Mutating a minibinder against a lipopolysaccharide kinase

The target is a lipopolysaccharide kinase from Betaproteobacteria.

Target sequence: MTHDYVNSEWRQTLEANGMESFEQIWPVGGDAWFEPPNHARGGWSGVTRQVLIMPNGDQVGIFVKRQENHAYRSWRHFFRLAATLERELRNCRRFCELGIPSMEPIYYAERKVDGKLRAILITRELEGYHSLDSAEYRPIRQVARAERQHLIASLAGIIRQMHAHRFQHTCLYPKHLFVKKNPDGSLDARFIDLEKTRWLPFRRRIATRDLDSLQRHAEGWSRTDCLRLFLAYRQEKKLSPASKRLLRTILGKRKR

Starting binder: MSLFDILEKAKDENGDEGLDEDEFYNYAKDYLKKRGLSDDVLKEEVVDMLENVFEEQRDKYLFKNPKEFYKELFKEFLKVLIEYVKSK

The two are predicted to dock like this:
């Protein structure tokens, strides 16, 4: 287990808050889960929220994800079990390297304790962001038309960027898309929940799967706004023949 | 029909997006059949394994033209498939 990670910009803050080591971090928050723990894969995974005091005295929110025996088969090591949080860390770091907007990773470590695989992933809370599943954006019709136009542009842009690098989010749902309103009215959009994000060489497969997932969960979006999102994603004013074929595949109306 | 022939047909239909998943694996099935091998080895488990290997190898495909991209992808497919069959 040699892929521990500490974001150098956060080392001083972690030290000042008594969160330097795996052993110090593991008990933090007790059983005050931010979301109900997921009991799957022969183990469990849970998230707590903490507030840290930065060196300048400011407060910052973080999410501490913990797992015990929550793993998947890793073909890289002949199907040995690996923590699902390790996959999420790799994806977060890769998105940062590629400039794809997502979570800021702070800390990762894993340990075997009494024969059980434990893992910790810490990410920065997205302050000022709201998910598309939040009251601010659900129902989407309550959002002013100008803001909806900015939202469509921002979502299309980050999804296109991710897909251009051949990454499939796999869980592309409104609850995993976070937005923050800029002073000029534009929106900053970010992905979360990269645990199942994967790279594939087949761009049409990637687009089909992710956009299908998104449209199935885009409750309350008009057909017109969904089409605007797709056109913005394709960077077209009207559907080209290739885009018509792609859209038919997404909607399950493809003819042989 | 060669991999390059299939790629040229896909370019006419799909533009610069390259091969679709089905086009790639149909070529793979035909390749195996011509060599007297069953395409039963391309079951879902094996395809999932191959796609994970492609992800690990993704950096070696950066900046390749489409012909080189899919040629290298298919070479890796064969290598992994042979190793899988030997491990069973």
């Amino acid at each position: 287990m040699t892929h521990d990670y500490v974001n150098s910009e956060w080392r001083q803050t972690l030290e000042a808050n008594g969160m330097e080591s795996f052993e110090q971090i593991w008990p933090v928050g007790g059983d005050a889960w931010f979301e109900p723990p997921n009991h799957a894969r022969g183990g469990w995974s849970g998230v707590t929220r903490q507030v840290l005091i930065m060196p300048n005295g400011d407060q910052v929110g973080i999410f501490v994800k913990r797992q015990e025996n929550h793993a998947y088969r890793s073909w890289r090591h002949f199907f040995r079990l690996a923590a699902t949080l390790e996959r999420e860390l790799r994806n977060c770091r890769r998105f940062c390297e590629l400039g794809i907007p997502s979570m800021e990773p702070i800390y990762y470590a894993e340990r075997k304790v009494d024969g059980k695989l434990r893992a910790i992933l810490i990410t920065r809370e997205l302050e000022g962001y709201h998910s598309l599943d939040s009251a601010e954006y659900r129902p989407i019709r309550q959002v002013a038309r100008a803001e909806r136009q900015h939202l469509i542009a921002s979502l299309a842009g980050i999804i296109r960027q991710m897909h251009a690098h051949r990454f499939q989010h796999t869980c592309l749902y409104p609850k995993h898309l976070f937005v923050k309103k800029n002073p000029d009215g534009s929106l900053d959009a970010r992905f979360i929940d990269l645990e199942k994000t994967r790279w594939l060489p087949f761009r049409r497969r990637i687009a089909t799967r992710d956009l299908d997932s998104l449209q199935r969960h885009a409750e309350g979006w008009s057909r017109t706004d969904c089409l605007r999102l797709f056109l913005a994603y394709r960077q077209e004013k009207k559907l080209s023949p290739a885009s018509k074929r792609l859209l038919r595949t997404i909607l399950g109306k493809r003819k042989r | 029909m060669s991999l390059f022939d299939i790629l040229e047909k896909a370019k006419d239909e799909n533009g610069d997006e390259g091969l679709d998943e089905d086009e790639f694996y149909n070529y793979a099935k035909d390749y195996l059949k011509k060599r007297g091998l069953s395409d039963d080895v391309l079951k879902e488990e094996v395809v999932d394994m191959l796609e994970n290997v492609f992800e690990e190898q993704r950096d070696k495909y950066l900046f390749k033209n489409p012909k080189e991209f899919y040629k290298e992808l298919f070479k890796e497919f064969l290598k992994v498939l042979i190793e899988y069959v030997k491990s069973k």

All structures and binding outcomes described here are computed, not measured.

The first trial makes E51M/E55V in the binder's third helix, and predicted affinity falls. In the starting design, E51 forms a salt bridge with target R198 and touches L200, while E55 lies against target R198 and W199. The variant cannot be placed reliably. Removing acids beside an arginine is a plausible cause, though the two mutations cannot be judged separately. The starting design remains the reference, the best design so far.

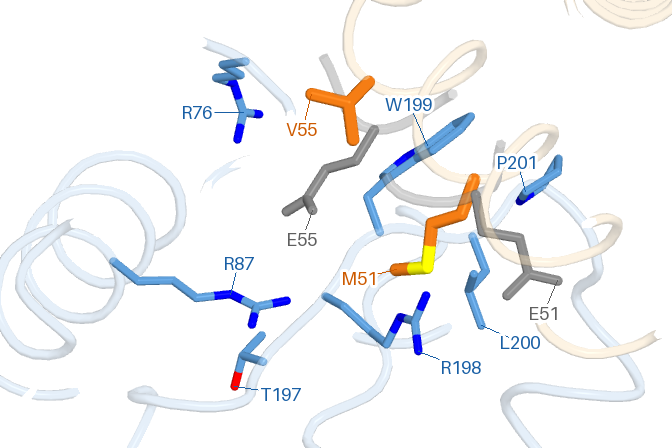
E51M/E55V, laid onto the earlier pose near target R198, W199 and L200, with old side chains gray, new ones orange and target residues blue. These views use one predicted model apiece and draw its polar contacts as dashes; a bond that most other predictions lack is treated as absent in the text.

F54V, in the same helix, ranks worse. F54 rests on target P201, and with valine the binder's position becomes uncertain. A short, branched side chain probably cannot replace the broad face that an aromatic ring offers a proline.

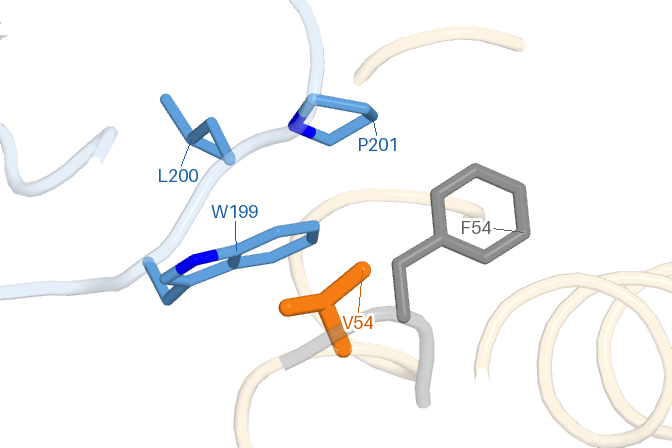
F54V beside target W199, L200 and P201.

With F24Y in the second helix, the modelled interaction gets weaker. F24 meets target F202, but no dependable pose emerges for the tyrosine variant. The only addition is a hydroxyl, which may be crowded or lack a hydrogen-bond partner in this nonpolar contact.

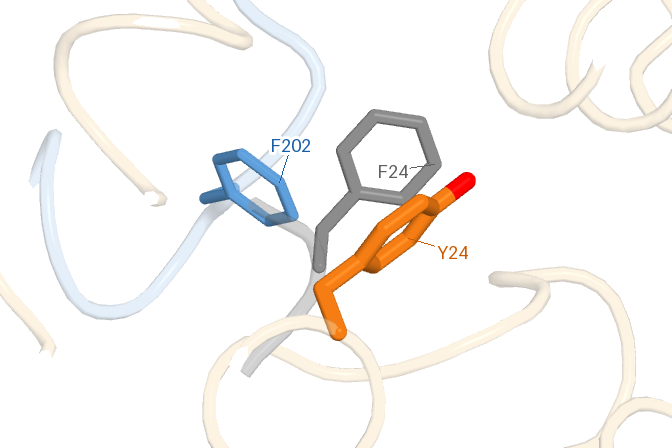
F24Y beside target F202.

F54Y/E55K comes out behind in the prediction. It adds a hydroxyl to the ring on target P201 and puts a positive charge beside target R198. Either change could be unfavorable, and the resulting model is too uncertain to say which matters.

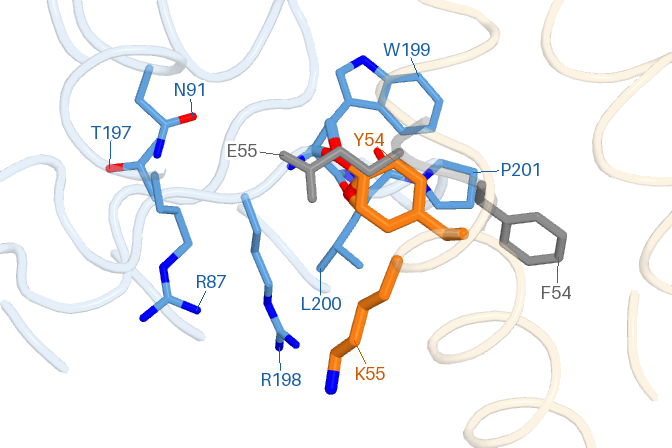
F54Y/E55K near target R87, R198, W199 and P201.

L19M/E21K is predicted to be damaging. Binder L19, in a loop, only grazes target F202. E21, in the second helix, touches target F202 and R205 and forms a salt bridge with the latter. The variant has no well-defined placement, but repulsion between lysine and that arginine is a reasonable suspicion.

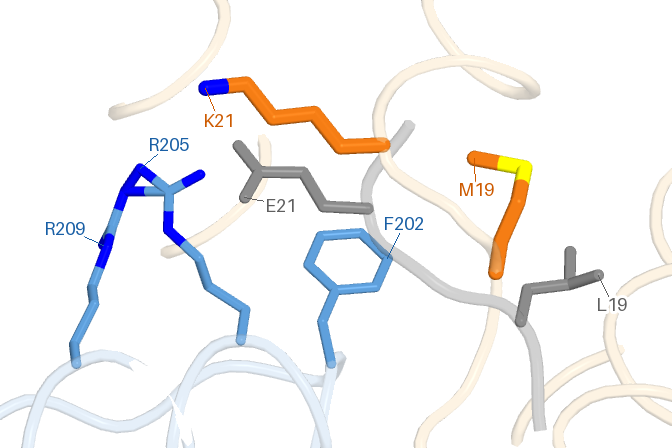
L19M/E21K, laid onto the earlier pose near target F202, R205 and R209.

Predicted affinity rises with E21P. Proline gives up the salt bridge yet still lies against target F202 and R205. Elsewhere, binder E55 trades its packing against target W199 for a hydrogen bond to that residue's backbone, L62 reaches target W199, and F63 reaches target R94. Position 21 evidently does not need an acid. Proline often suits the start of a helix and may steady this one, without introducing a positive charge as lysine does. This variant becomes the reference.

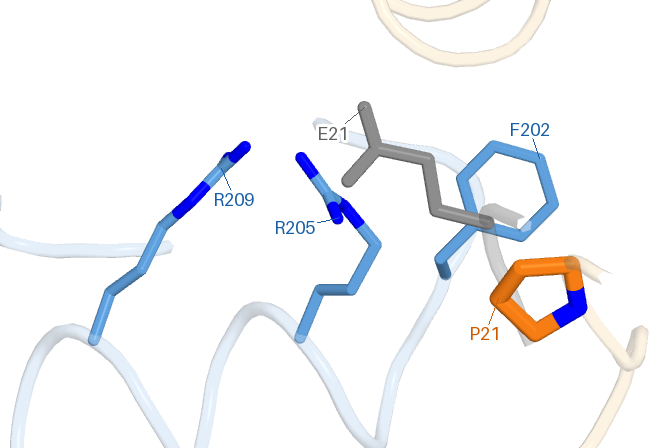
E21P beside target F202, R205 and R209.

The next trial makes F54V on this new background, and it ranks far worse. Here F54 touches both W199 and P201 of the target, and valine again leaves the binding mode unresolved. The repeated result suggests that this loop needs a large nonpolar partner.

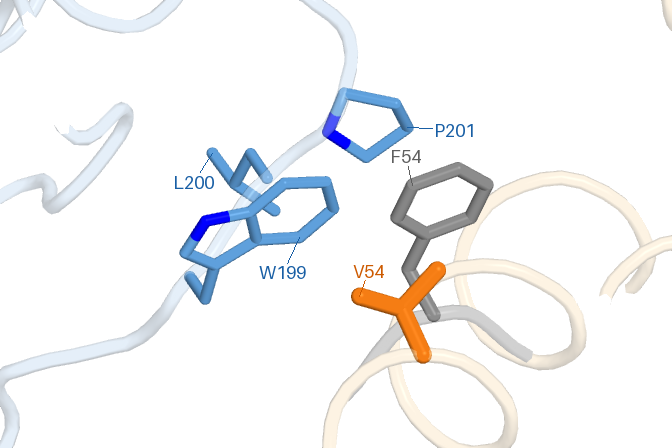
F54V near target W199, L200 and P201.

V47L/R58Q, both in the third helix, is predicted to be advantageous. Leucine keeps valine's contacts with target F202 and R205 and may fill that space better. R58 hydrogen-bonds to target N91 but sits close to the like-charged R90. Glutamine loses that bond, removes the charge and stays against target W199.

The contacts of other residues change too. Binder D20 and D22 gain salt bridges with target R204, and P21 moves from target R205 to R204, while the hydrogen bonds from N52 to target R198 and from E55 to target W199 disappear. Relief of repulsion may contribute, but neither mutation is tested alone. Both join the reference.

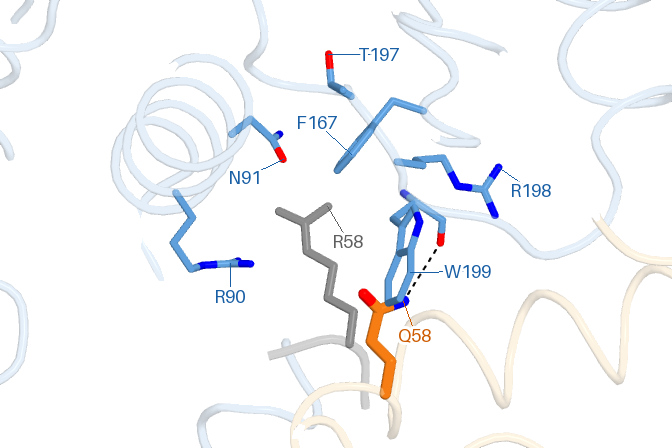
R58Q among target R90, N91, F167 and W199.

E56Q, also in the third helix, makes the modelled interaction weaker. Glutamine still touches target W75 but loses the glutamate's hydrogen bond to its backbone. The two side chains are nearly the same size, so the carboxylate's greater strength as an acceptor is a likely explanation.

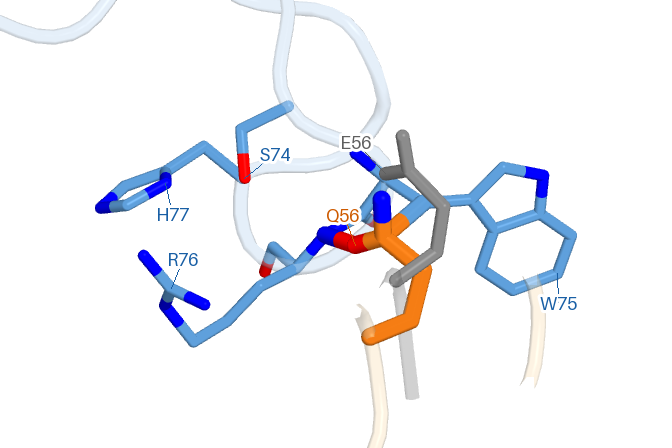
E56Q beside target W75 and R76.

Predicted affinity falls with the loop mutation D20Q. The salt bridge to target R204 gives way to glancing contacts with F202 and R204. Binder P21 and D22 also lose hold of target R204, and E51 leaves target F202. New contacts elsewhere, including a salt bridge from binder E55 to target R87, apparently do not compensate. The aspartate seems to anchor this part of the loop.

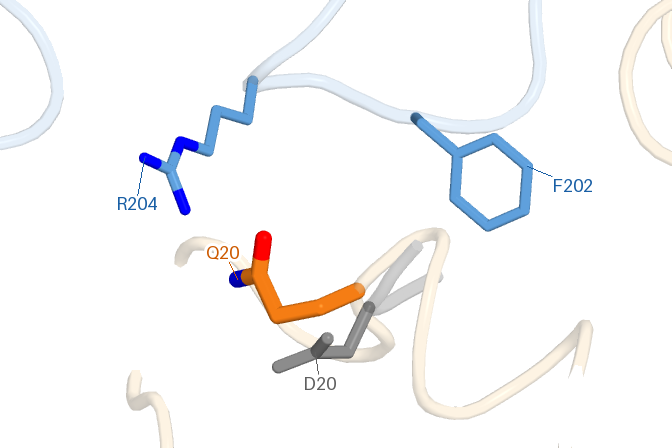
D20Q beside target F202 and R204.

D16E/L47Y comes out far behind in the prediction. Binder D16 only brushes target A164, R166 and R203, whereas L47 sits against target F202 and R205. The variant cannot be docked with confidence. Tyrosine may be too bulky for a site that accepts valine and leucine, although the longer acid at position 16 could share the blame.

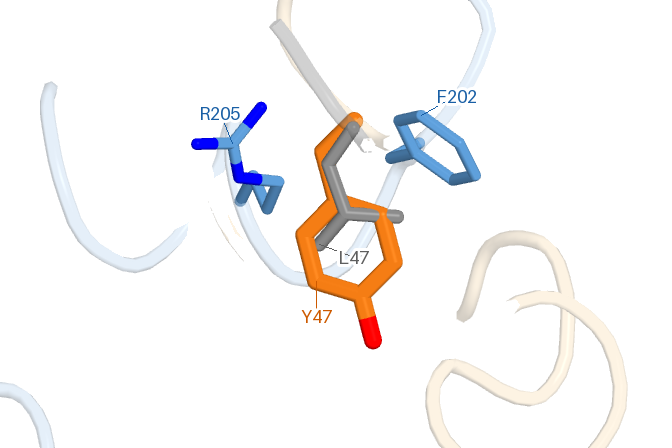
L47Y, laid onto the earlier pose beside target F202 and R205.

With L50F/D59E in the third helix, the modelled interaction gets stronger. Phenylalanine keeps leucine's contacts with target P201 and F202 and offers them a broader surface. The longer acid at position 59 switches its salt bridge from target R76 to R90. Binder E55 gains a salt bridge with target R87, while E56 no longer lies against target W75. Better packing, better charge pairing or both could account for the gain. The pair is carried forward into the reference.

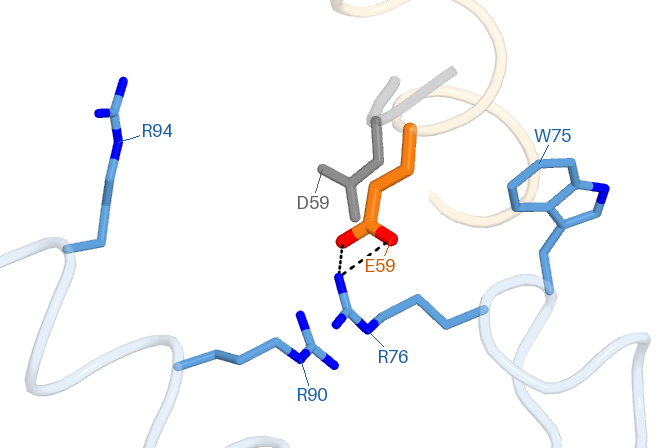
D59E among target W75, R76, R90 and R94.

D16S/L19P ranks far worse. In the current reference, binder D16 forms a salt bridge with target R166, and L19 touches target F202 while making a backbone-to-backbone hydrogen bond with P201. In the variant the binder shifts: S16 makes a backbone hydrogen bond to target R80, and P19 lands on target W75 and F78. Serine has no charge and proline has no backbone NH to donate, so each may undo one of the loop's attachments.

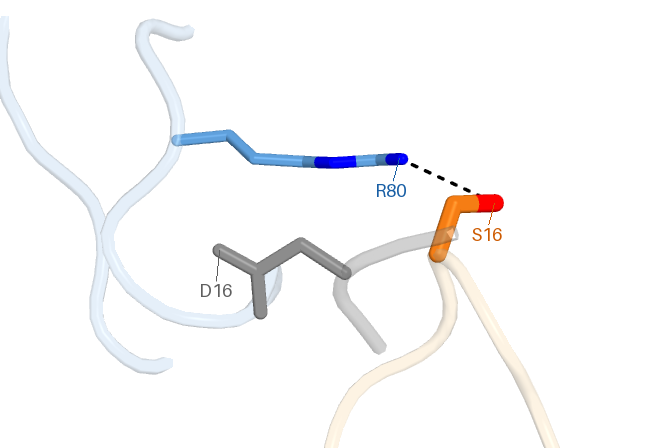
D16S near target R80, with the old binder laid onto the new pose.

Predicted affinity falls sharply with E17D/K43E. Binder E17 holds target R203 through both a salt bridge and a hydrogen bond between backbones. The shorter aspartate loses both and merely skims target R166, and binder E55 stops lying against target R198. Position 43, in the third helix, makes no persistent target contact with either side chain, so the contacts cannot explain any part it plays.

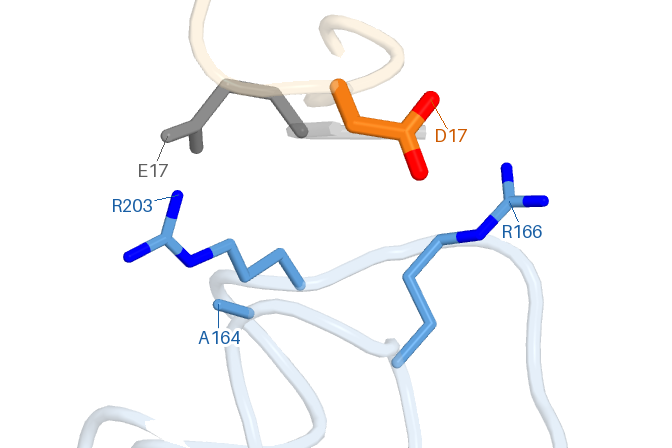
E17D near target A164, R166 and R203.

E17D/L19P is predicted to be damaging. Aspartate again lets go of target R203, this time pairing with R234. Proline stays against target F202 but loses the backbone bond to P201. Binder P21, E51 and L62 also lose contacts with target R204, F202 and W199, respectively. Although neither mutation is isolated, the loop trials together suggest that glutamate's reach and the backbone pairing both matter.

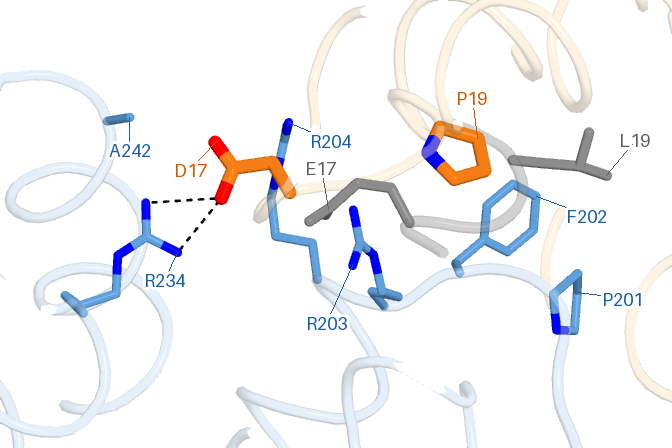
E17D/L19P near target P201, F202, R203 and R234, with the old binder laid onto the new pose.

E44K/E59M, in the third helix, makes the modelled interaction much weaker. The original glutamates form salt bridges with target R205 and R90, respectively. Lysine scarcely reaches R205, and methionine settles against target R76. The binder changes position, losing the hydrogen bonds from L19 to target P201 and from Y70 to target R166. Reversing one negative charge and removing another probably suits this arginine-rich surface poorly.

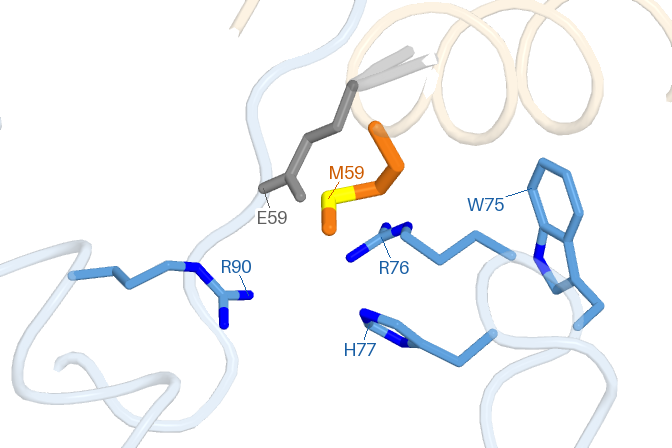
E59M among target W75, R76, H77 and R90.

The best design overall is the reference carrying E21P/V47L/L50F/R58Q/D59E. It ranks far better than the starting binder, and its interface is predicted with confidence.

Final binder: MSLFDILEKAKDENGDEGLDPDEFYNYAKDYLKKRGLSDDVLKEEVLDMFENVFEEQQEKYLFKNPKEFYKELFKEFLKVLIEYVKSK

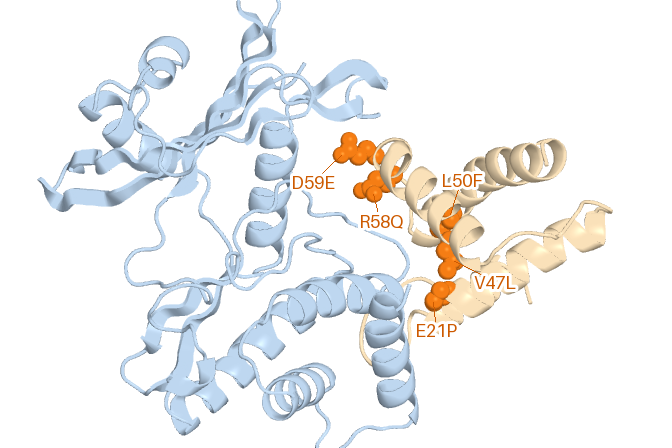
The final complex, with the target pale blue, the binder pale orange and the side chains that differ from the start as orange spheres.

The predictions favor a binder that covers the target's nonpolar loop, W199 to F202, and surrounds it with acids. Binder F54 spans target W199, L200 and P201, F50 meets P201 and F202, and L19, P21, F24 and L47 gather around F202. Neutral Q58, together with L62 and F69, covers target W199. The clearest single-mutation evidence supports phenylalanine at binder positions 24 and 54, proline at 21 and aspartate at 20, along with glutamate at 56 in the design where it is tested.

Around this center, the target's arginines call for negative partners. Binder D16 pairs with target R166, E17 with R203 and D20 with R204. Binder E44, D48 and E51 converge on target R205, with E51 also reaching R209, while E55 pairs with target R87 and R198, and E59 with R90. The predictions also favor keeping the backbone hydrogen bonds from binder E17 and L19 to target R203 and P201.

They argue against shrinking F54, adding a hydroxyl to F24 or neutralizing D20. On the less certain evidence of paired mutations, they also disfavor lysine facing the arginines, a shorter acid at binder position 17, proline at 19 and tyrosine at 47.